Student: The target is a beta-propeller fold lactonase family protein from Streptomyces, possibly just one domain of it. The site mixes strands and loops rich in glycine, alanine and leucine. How does a binder grip a surface with so few charged side chains?

Target: MSTEPRTRGGRRSPRAYIGSFTSAGGLGVLTAAVDEESGALTVLGGADDVPDPSYLALSPGGDTLYAVSERPEGAVAAYRVTGDRPELTGPPVAVGGGPTHLCLHAGHALTADHGSGSVTAVPLRPDGTLAARGTAAWV

Starting minibinder: MSSEDYEITIEEVVAPPDEDEDDDDDDDDRALAIIKVRPKDPDGKEPVLQFSILFDDPGAPKEFDEDEGPDDFDDLIALAVRKQLRRLRRRRR

Tutor: In principle, through backbone hydrogen bonds and nonpolar packing. All structures and binding effects here are computed, not measured, and may be mistaken. Each step edits the binder's parent sequence, the best so far.

Student: The start has no reliable pose, so no contacts can be assigned. Is the interaction likely to be reinforced by Leu54Glu + Ala78Val + Val81Ile?

Tutor: No, likely undermined. The pose stays uncertain. Charging a strand leucine may be costly, but two helix edits accompany it.

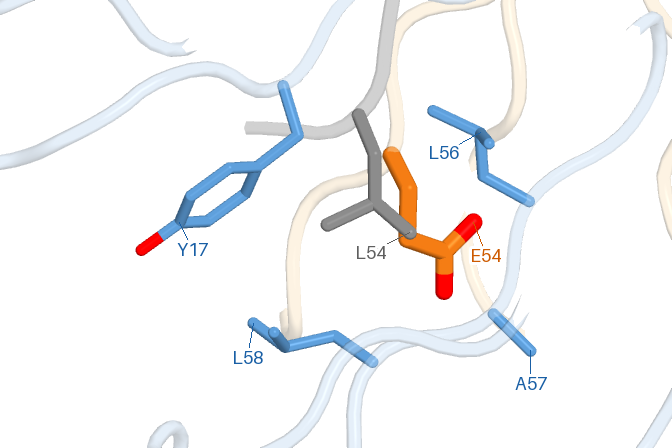
Leu54Glu with target Tyr17, Leu56, Ala57 and Leu58, showing the old side chain in gray, the new in orange and the target in blue. Here and below, any dashes link polar atoms that lie close in one sampled model; the description keeps to bonds found in a majority of the models.

Student: What's the likely effect of Arg30His + Leu54His, in a loop and that same strand?

Tutor: Likely a loss in binding, again without a dependable pose. Both polar replacements for binder Leu54 fare poorly, though neither comes alone.

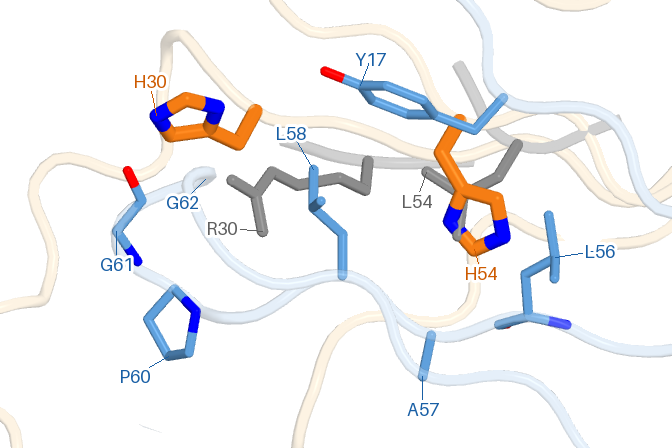
Leu54His + Arg30His with target Tyr17, Leu56 to Leu58 and Pro60 to Gly62.

Student: Does binding get worse or better with Asp27Glu + Gln50Leu, another loop and strand pair?

Tutor: Worse, most likely. No trustworthy contacts emerge to explain it.

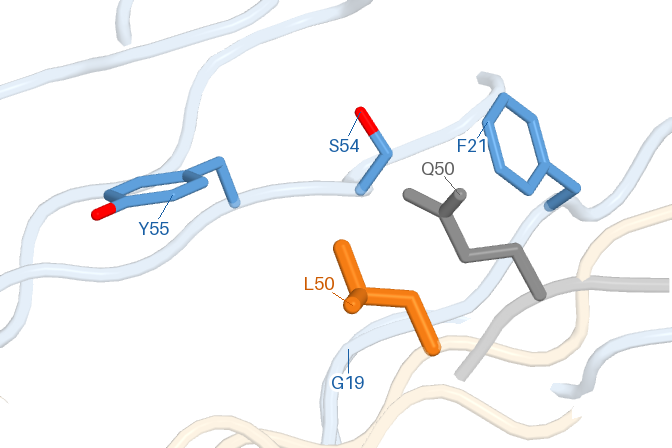
Gln50Leu with target Gly19, Phe21, Ser54 and Tyr55.

Student: Is Asp26Pro + Asp29Tyr, in the acidic loop, likely to gain or lose affinity?

Tutor: Likely neither; affinity probably holds. Removing two charges leaves the pose unresolved.

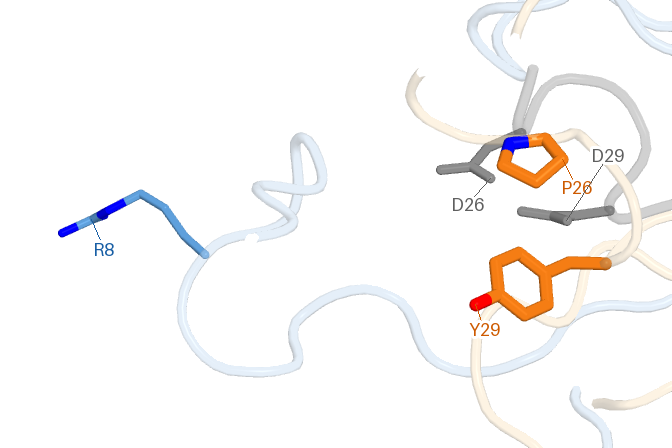
Asp26Pro + Asp29Tyr with target Arg8.

Student: Is the interaction likely to be reinforced by Leu49Val + Ser52Met + Val81Ile, in the third strand and second helix?

Tutor: No, likely undermined. With placement still uncertain, the cause is unclear, and the starting sequence remains the parent.

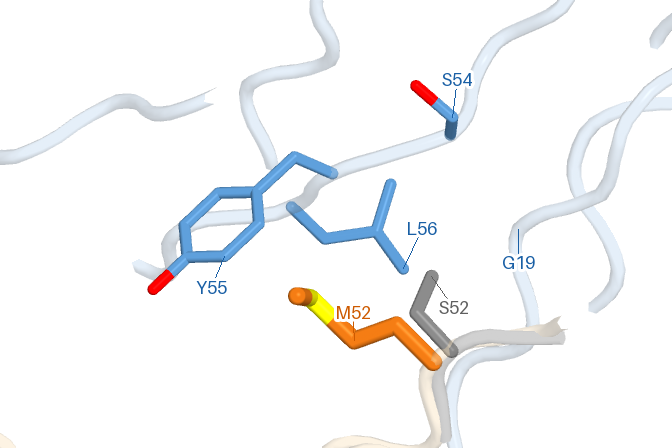
Ser52Met with target Gly19, Ser54, Tyr55 and Leu56.

Student: What's the likely effect of Asp65Leu + Leu88Ile, one in each helix?

Tutor: Likely a large gain in binding, and this becomes the parent sequence. A credible pose appears, yet neither new residue touches the target consistently. The pair may help the binder's own fold; contacts don't explain the gain.

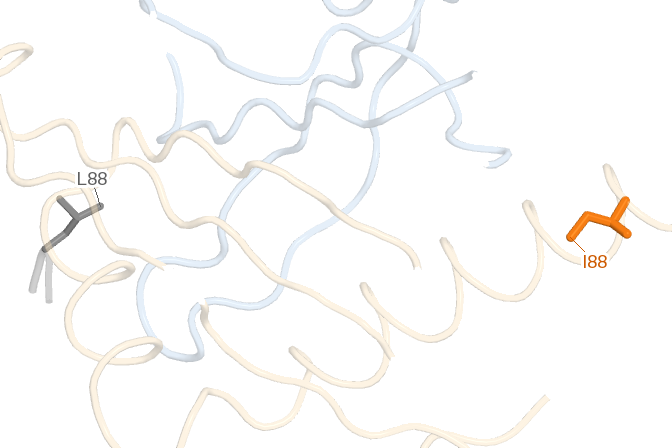
Leu88Ile, with the old binder laid onto the new pose and no target residue close enough to draw.

Student: Binder Leu32 now rests against target Tyr55 and Leu56, while binder Arg87 grazes target Leu27. Does binding get worse or better with Leu32Lys + Arg87Tyr?

Tutor: Worse, most likely. The pose becomes unreliable. Lysine may suit that nonpolar patch poorly, although the tyrosine could also contribute.

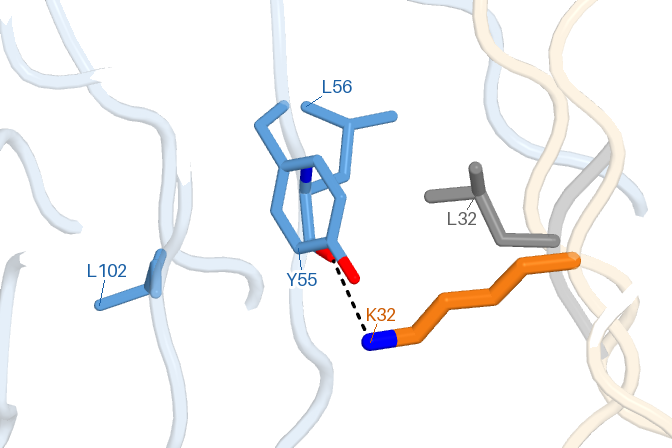
Leu32Lys with target Tyr55, Leu56 and Leu102.

Student: Is Asp22Pro + Gly59Ala + Leu76Gly likely to gain or lose affinity? Of these, only Leu76 has a steady contact, with target Leu41.

Tutor: Likely to lose affinity. Binder Gly76 merely brushes target Ser38 through Leu41, and the other two stay clear. Glycine removes packing and may loosen the helix.

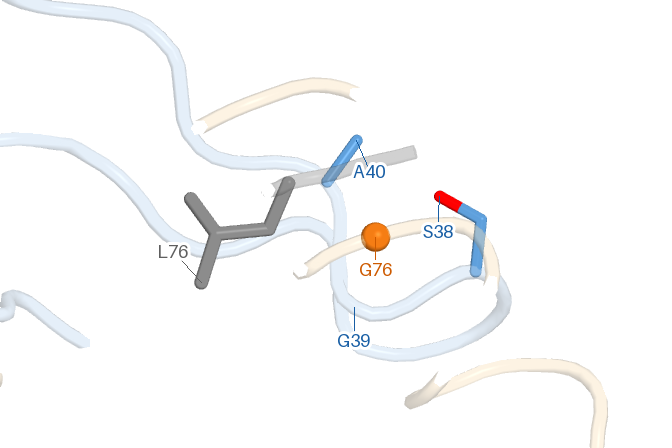
Leu76Gly with target Ser38, Gly39 and Ala40, the old binder laid onto the new pose.

Student: Binder Leu49 skims target Ala24, and binder Gln50 lies against target Phe21. Is the interaction likely to be reinforced by Leu49Gln + Gln50Glu?

Tutor: Yes, likely reinforced, and both edits are carried forward. Gln49 packs against target Ala24 and hydrogen-bonds to its backbone, while Glu50 keeps the Phe21 contact. Binder Ser52 and Lys83 gain hydrogen bonds to the backbones of target Gly19 and Leu41, respectively. Binder Gln84 reaches target Ile18, though binder Leu32 leaves target Leu56. Glutamine's amide plausibly anchors the target loop as leucine cannot, but the pair shares the credit.

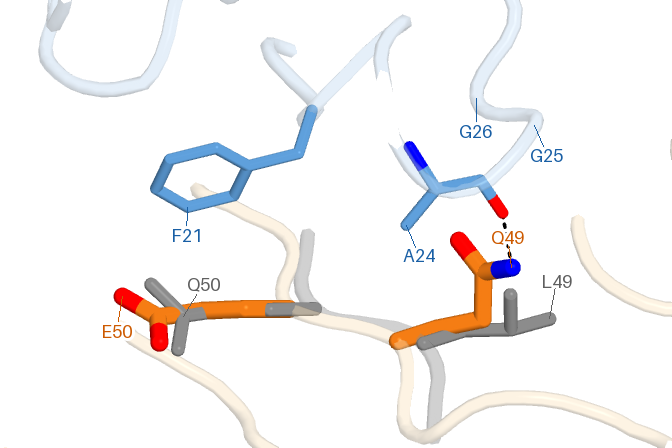
Leu49Gln + Gln50Glu with target Phe21, Ala24, Gly25 and Gly26.

Student: Binder Ile34 sits against target Tyr55, and binder Ala60 has no lasting contact. What's the likely effect of Ile34Arg + Ala60Leu?

Tutor: Likely no real change, so the parent stays. Arg34 still meets target Tyr55, perhaps through its hydrocarbon stem, and Leu60 adds no contact. Binder Ser52's added hydrogen bond and Gln84's packing disappear at little apparent cost.

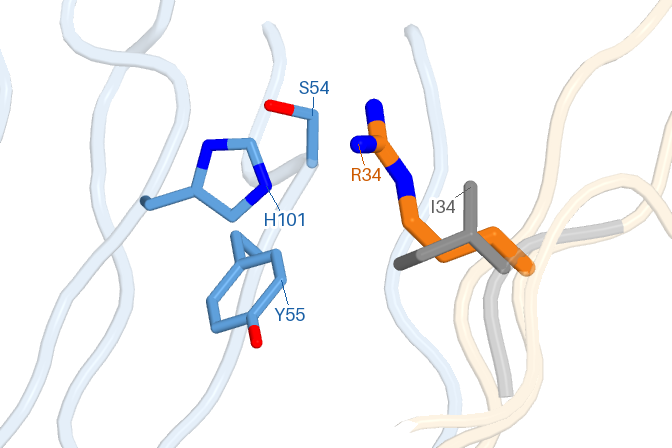
Ile34Arg with target Ser54, Tyr55 and His101.

Student: Does binding get worse or better with Phe55Tyr + Asp57Ser + Ala80Leu? The old residues touch target Ala16, Pro14 and Leu41, respectively.

Tutor: Most likely neither. The pose shifts: binder Tyr55 adds target Leu41, Ser57 adds target Val34, and Leu80 switches to target Ile18. Gains and losses elsewhere, including binder Gln49's lost packing, suggest that contacts are simply traded.

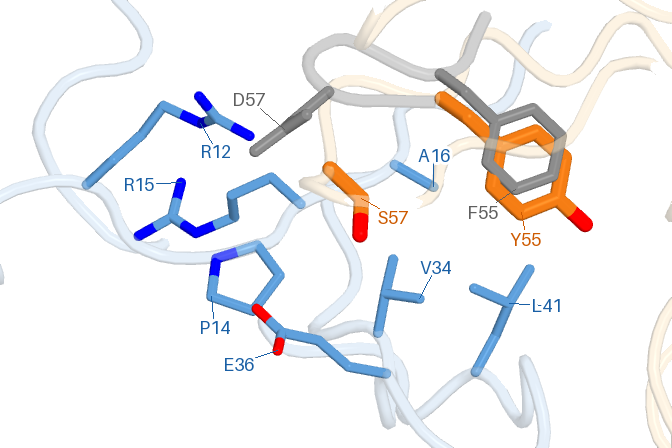
Phe55Tyr + Asp57Ser with target Arg12, Pro14, Arg15, Ala16, Val34, Glu36 and Leu41.

Student: Binder Glu50 meets target Phe21, and binder Leu79 meets target Ala40. Is Glu50Leu + Leu79Ile likely to gain or lose affinity?

Tutor: Likely to lose a great deal, along with any reliable pose. Leucine at binder position 50 has now appeared in two losing variants. That position may prefer a polar residue despite the neighbouring ring, though branched isoleucine could also disturb the helix.

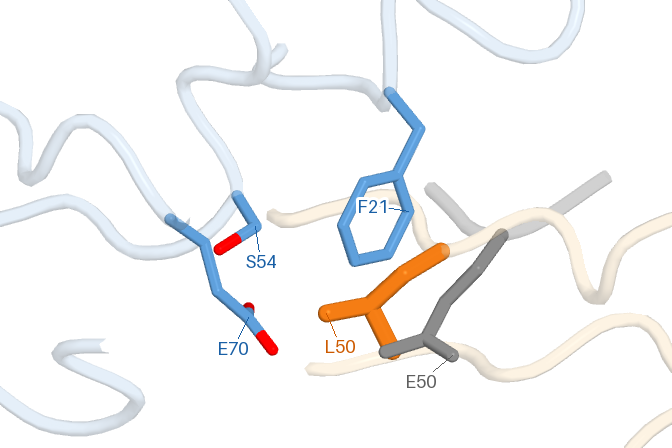
Glu50Leu with target Phe21, Ser54 and Glu70.

Student: Binder Gln49 holds target Ala24. Binder Ser52 pairs backbones with target Gly19 and also hydrogen-bonds to the backbones of target Gly19 and Ser54. Is the interaction likely to be reinforced by Gln49Ile + Ser52Glu?

Tutor: No, likely severely undermined, with no dependable pose left. Isoleucine lacks the hydrogen-bonding amide, and glutamate may crowd the paired strands. Either could be responsible.

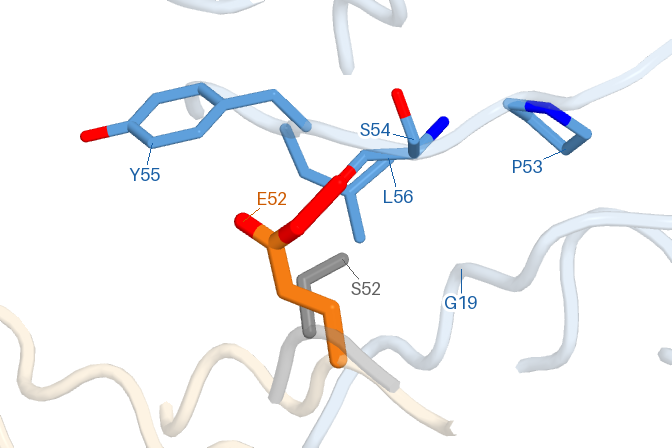
Ser52Glu with target Gly19 and Pro53 to Leu56.

Student: Binder Asp20 makes no steady contact, while binder Arg91 leans on target Leu27. What's the likely effect of Asp20Leu + Arg91Leu?

Tutor: Likely no real change. Neither leucine engages the target. Binder Arg87 also leaves target Leu27, while binder Phe51 gains target Ile18, among other shifts. The helix's end seems to contribute little.

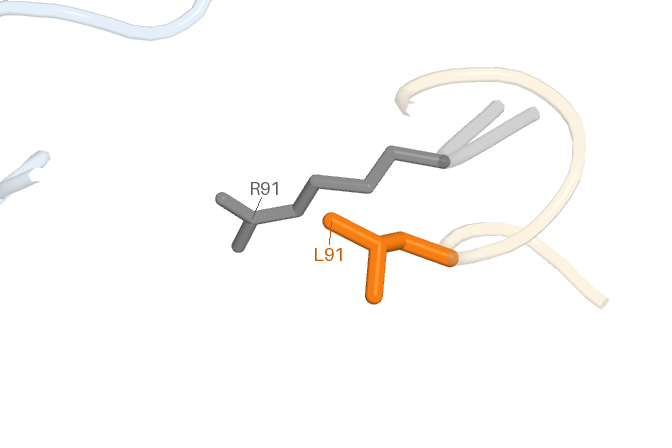
Arg91Leu, with the old binder laid onto the new pose and no target residue close enough to draw.

Student: Binder Asp24 has no regular partner, and binder Lys83 hydrogen-bonds to target Leu41's backbone. Does binding get worse or better with Asp24Asn + Lys83Met?

Tutor: Most likely neither. Asn24 stays unengaged, and Met83 packs against target Leu41, perhaps compensating for the lost bond.

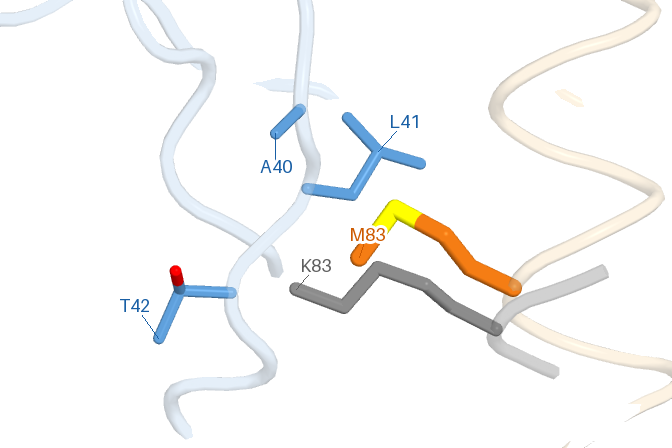
Lys83Met with target Ala40, Leu41 and Thr42.

Student: Binder Gln49 still bonds to target Ala24, and binder Asp57 touches target Pro14. Is Gln49Leu + Asp57Glu likely to gain or lose affinity?

Tutor: Likely to lose affinity heavily. Glu57 keeps its contact and adds a salt bridge to target Arg11, but Leu49 only grazes target Ala24. Binder Leu76, Ala80 and Gln84 lose packing too, though Phe51 gains some. This again suggests that Gln49's hydrogen bond matters, and an exposed salt bridge may offer little in return.

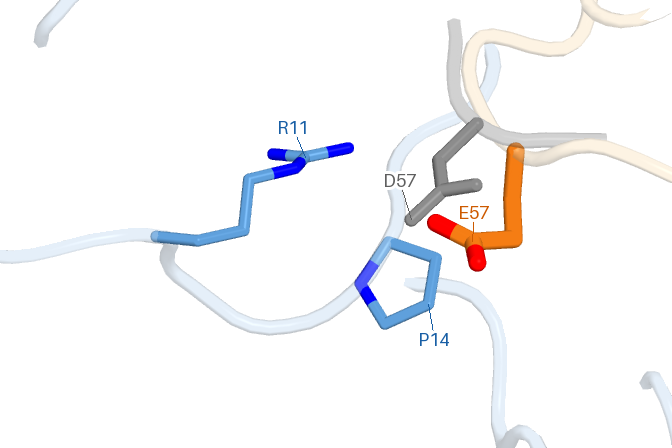
Asp57Glu with target Arg11 and Pro14.

Student: Is the interaction likely to be reinforced by Asp24Asn + Leu79Phe? Of the two, only Leu79 touches the target, at Ala40.

Tutor: No, likely left as is. Asn24 remains free, and Phe79 just brushes target Leu41. Binder Ala80 and Lys83 let go of Leu41, while binder Gln84 moves from target Ile18 to Gly26 and Leu27. The helix seems to accommodate the ring without profiting.

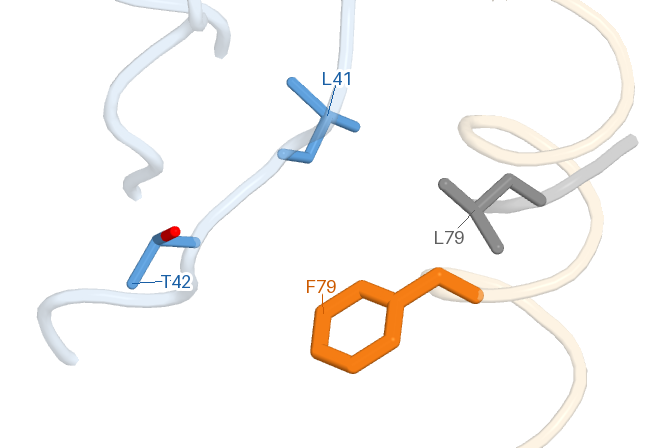
Leu79Phe with target Leu41 and Thr42, the old binder laid onto the new pose.

Student: What's the likely effect of Asp27Glu + Ile34Leu + Val37Ala? Only Ile34 has a steady partner, target Tyr55.

Tutor: Likely a gain in binding, and all three edits are kept. Leu34 stays against target Tyr55, the others make no lasting contact, and binder Ser52 loses its extra hydrogen bond to target Gly19. Leucine may fit the ring better, but the contacts don't explain the gain.

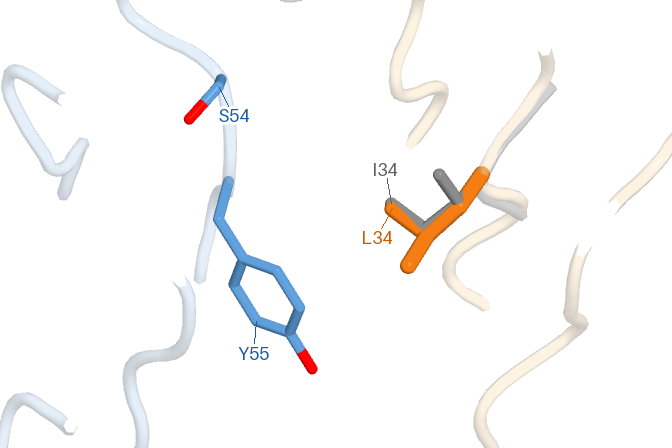
Ile34Leu with target Ser54 and Tyr55.

Student: Which design is best overall?

Tutor: That last one, which combines Asp27Glu + Ile34Leu + Val37Ala + Leu49Gln + Gln50Glu + Asp65Leu + Leu88Ile. It is predicted to bind far better than the start, with a well-defined interface.

Final sequence: MSSEDYEITIEEVVAPPDEDEDDDDDEDDRALALIKARPKDPDGKEPVQEFSILFDDPGAPKEFLEDEGPDDFDDLIALAVRKQLRRIRRRRR

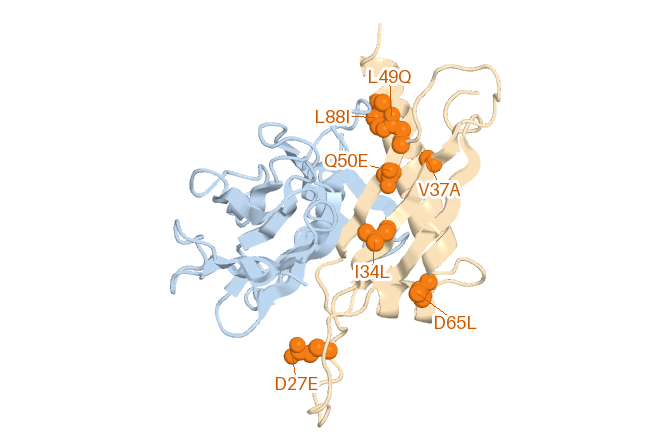
The final complex, with the target pale blue, the binder pale orange and side chains that differ from the start as orange spheres.

Student: So what does this target want from a binder?

Tutor: The predictions favor a strand that pairs with the target's backbone: binder Ser52, Leu54 and Asp56 bond to target Gly19, Tyr17 and Arg15, respectively. Around it, they favor binder glutamine at 49 for target Ala24's backbone, a polar residue at 50, small serine at 52, and leucine at 54 against target Leu56 to Leu58.

Binder leucines at 32 and 34 cover target Tyr55, and binder Arg30 bonds to the backbone of target Leu58 to Pro60. The second helix lays binder Leu76, Ala80 and Ile88 against target Gly39, Leu41 and Leu27. Binder Leu65 is worth keeping with Ile88, since that pair first brings a credible pose.

The predictions disfavor nonpolar replacements at binder 49 and 50, larger residues at 52, polar ones at 54, lysine at 32 and glycine at 76. Each warning comes from combined edits, so none is established alone.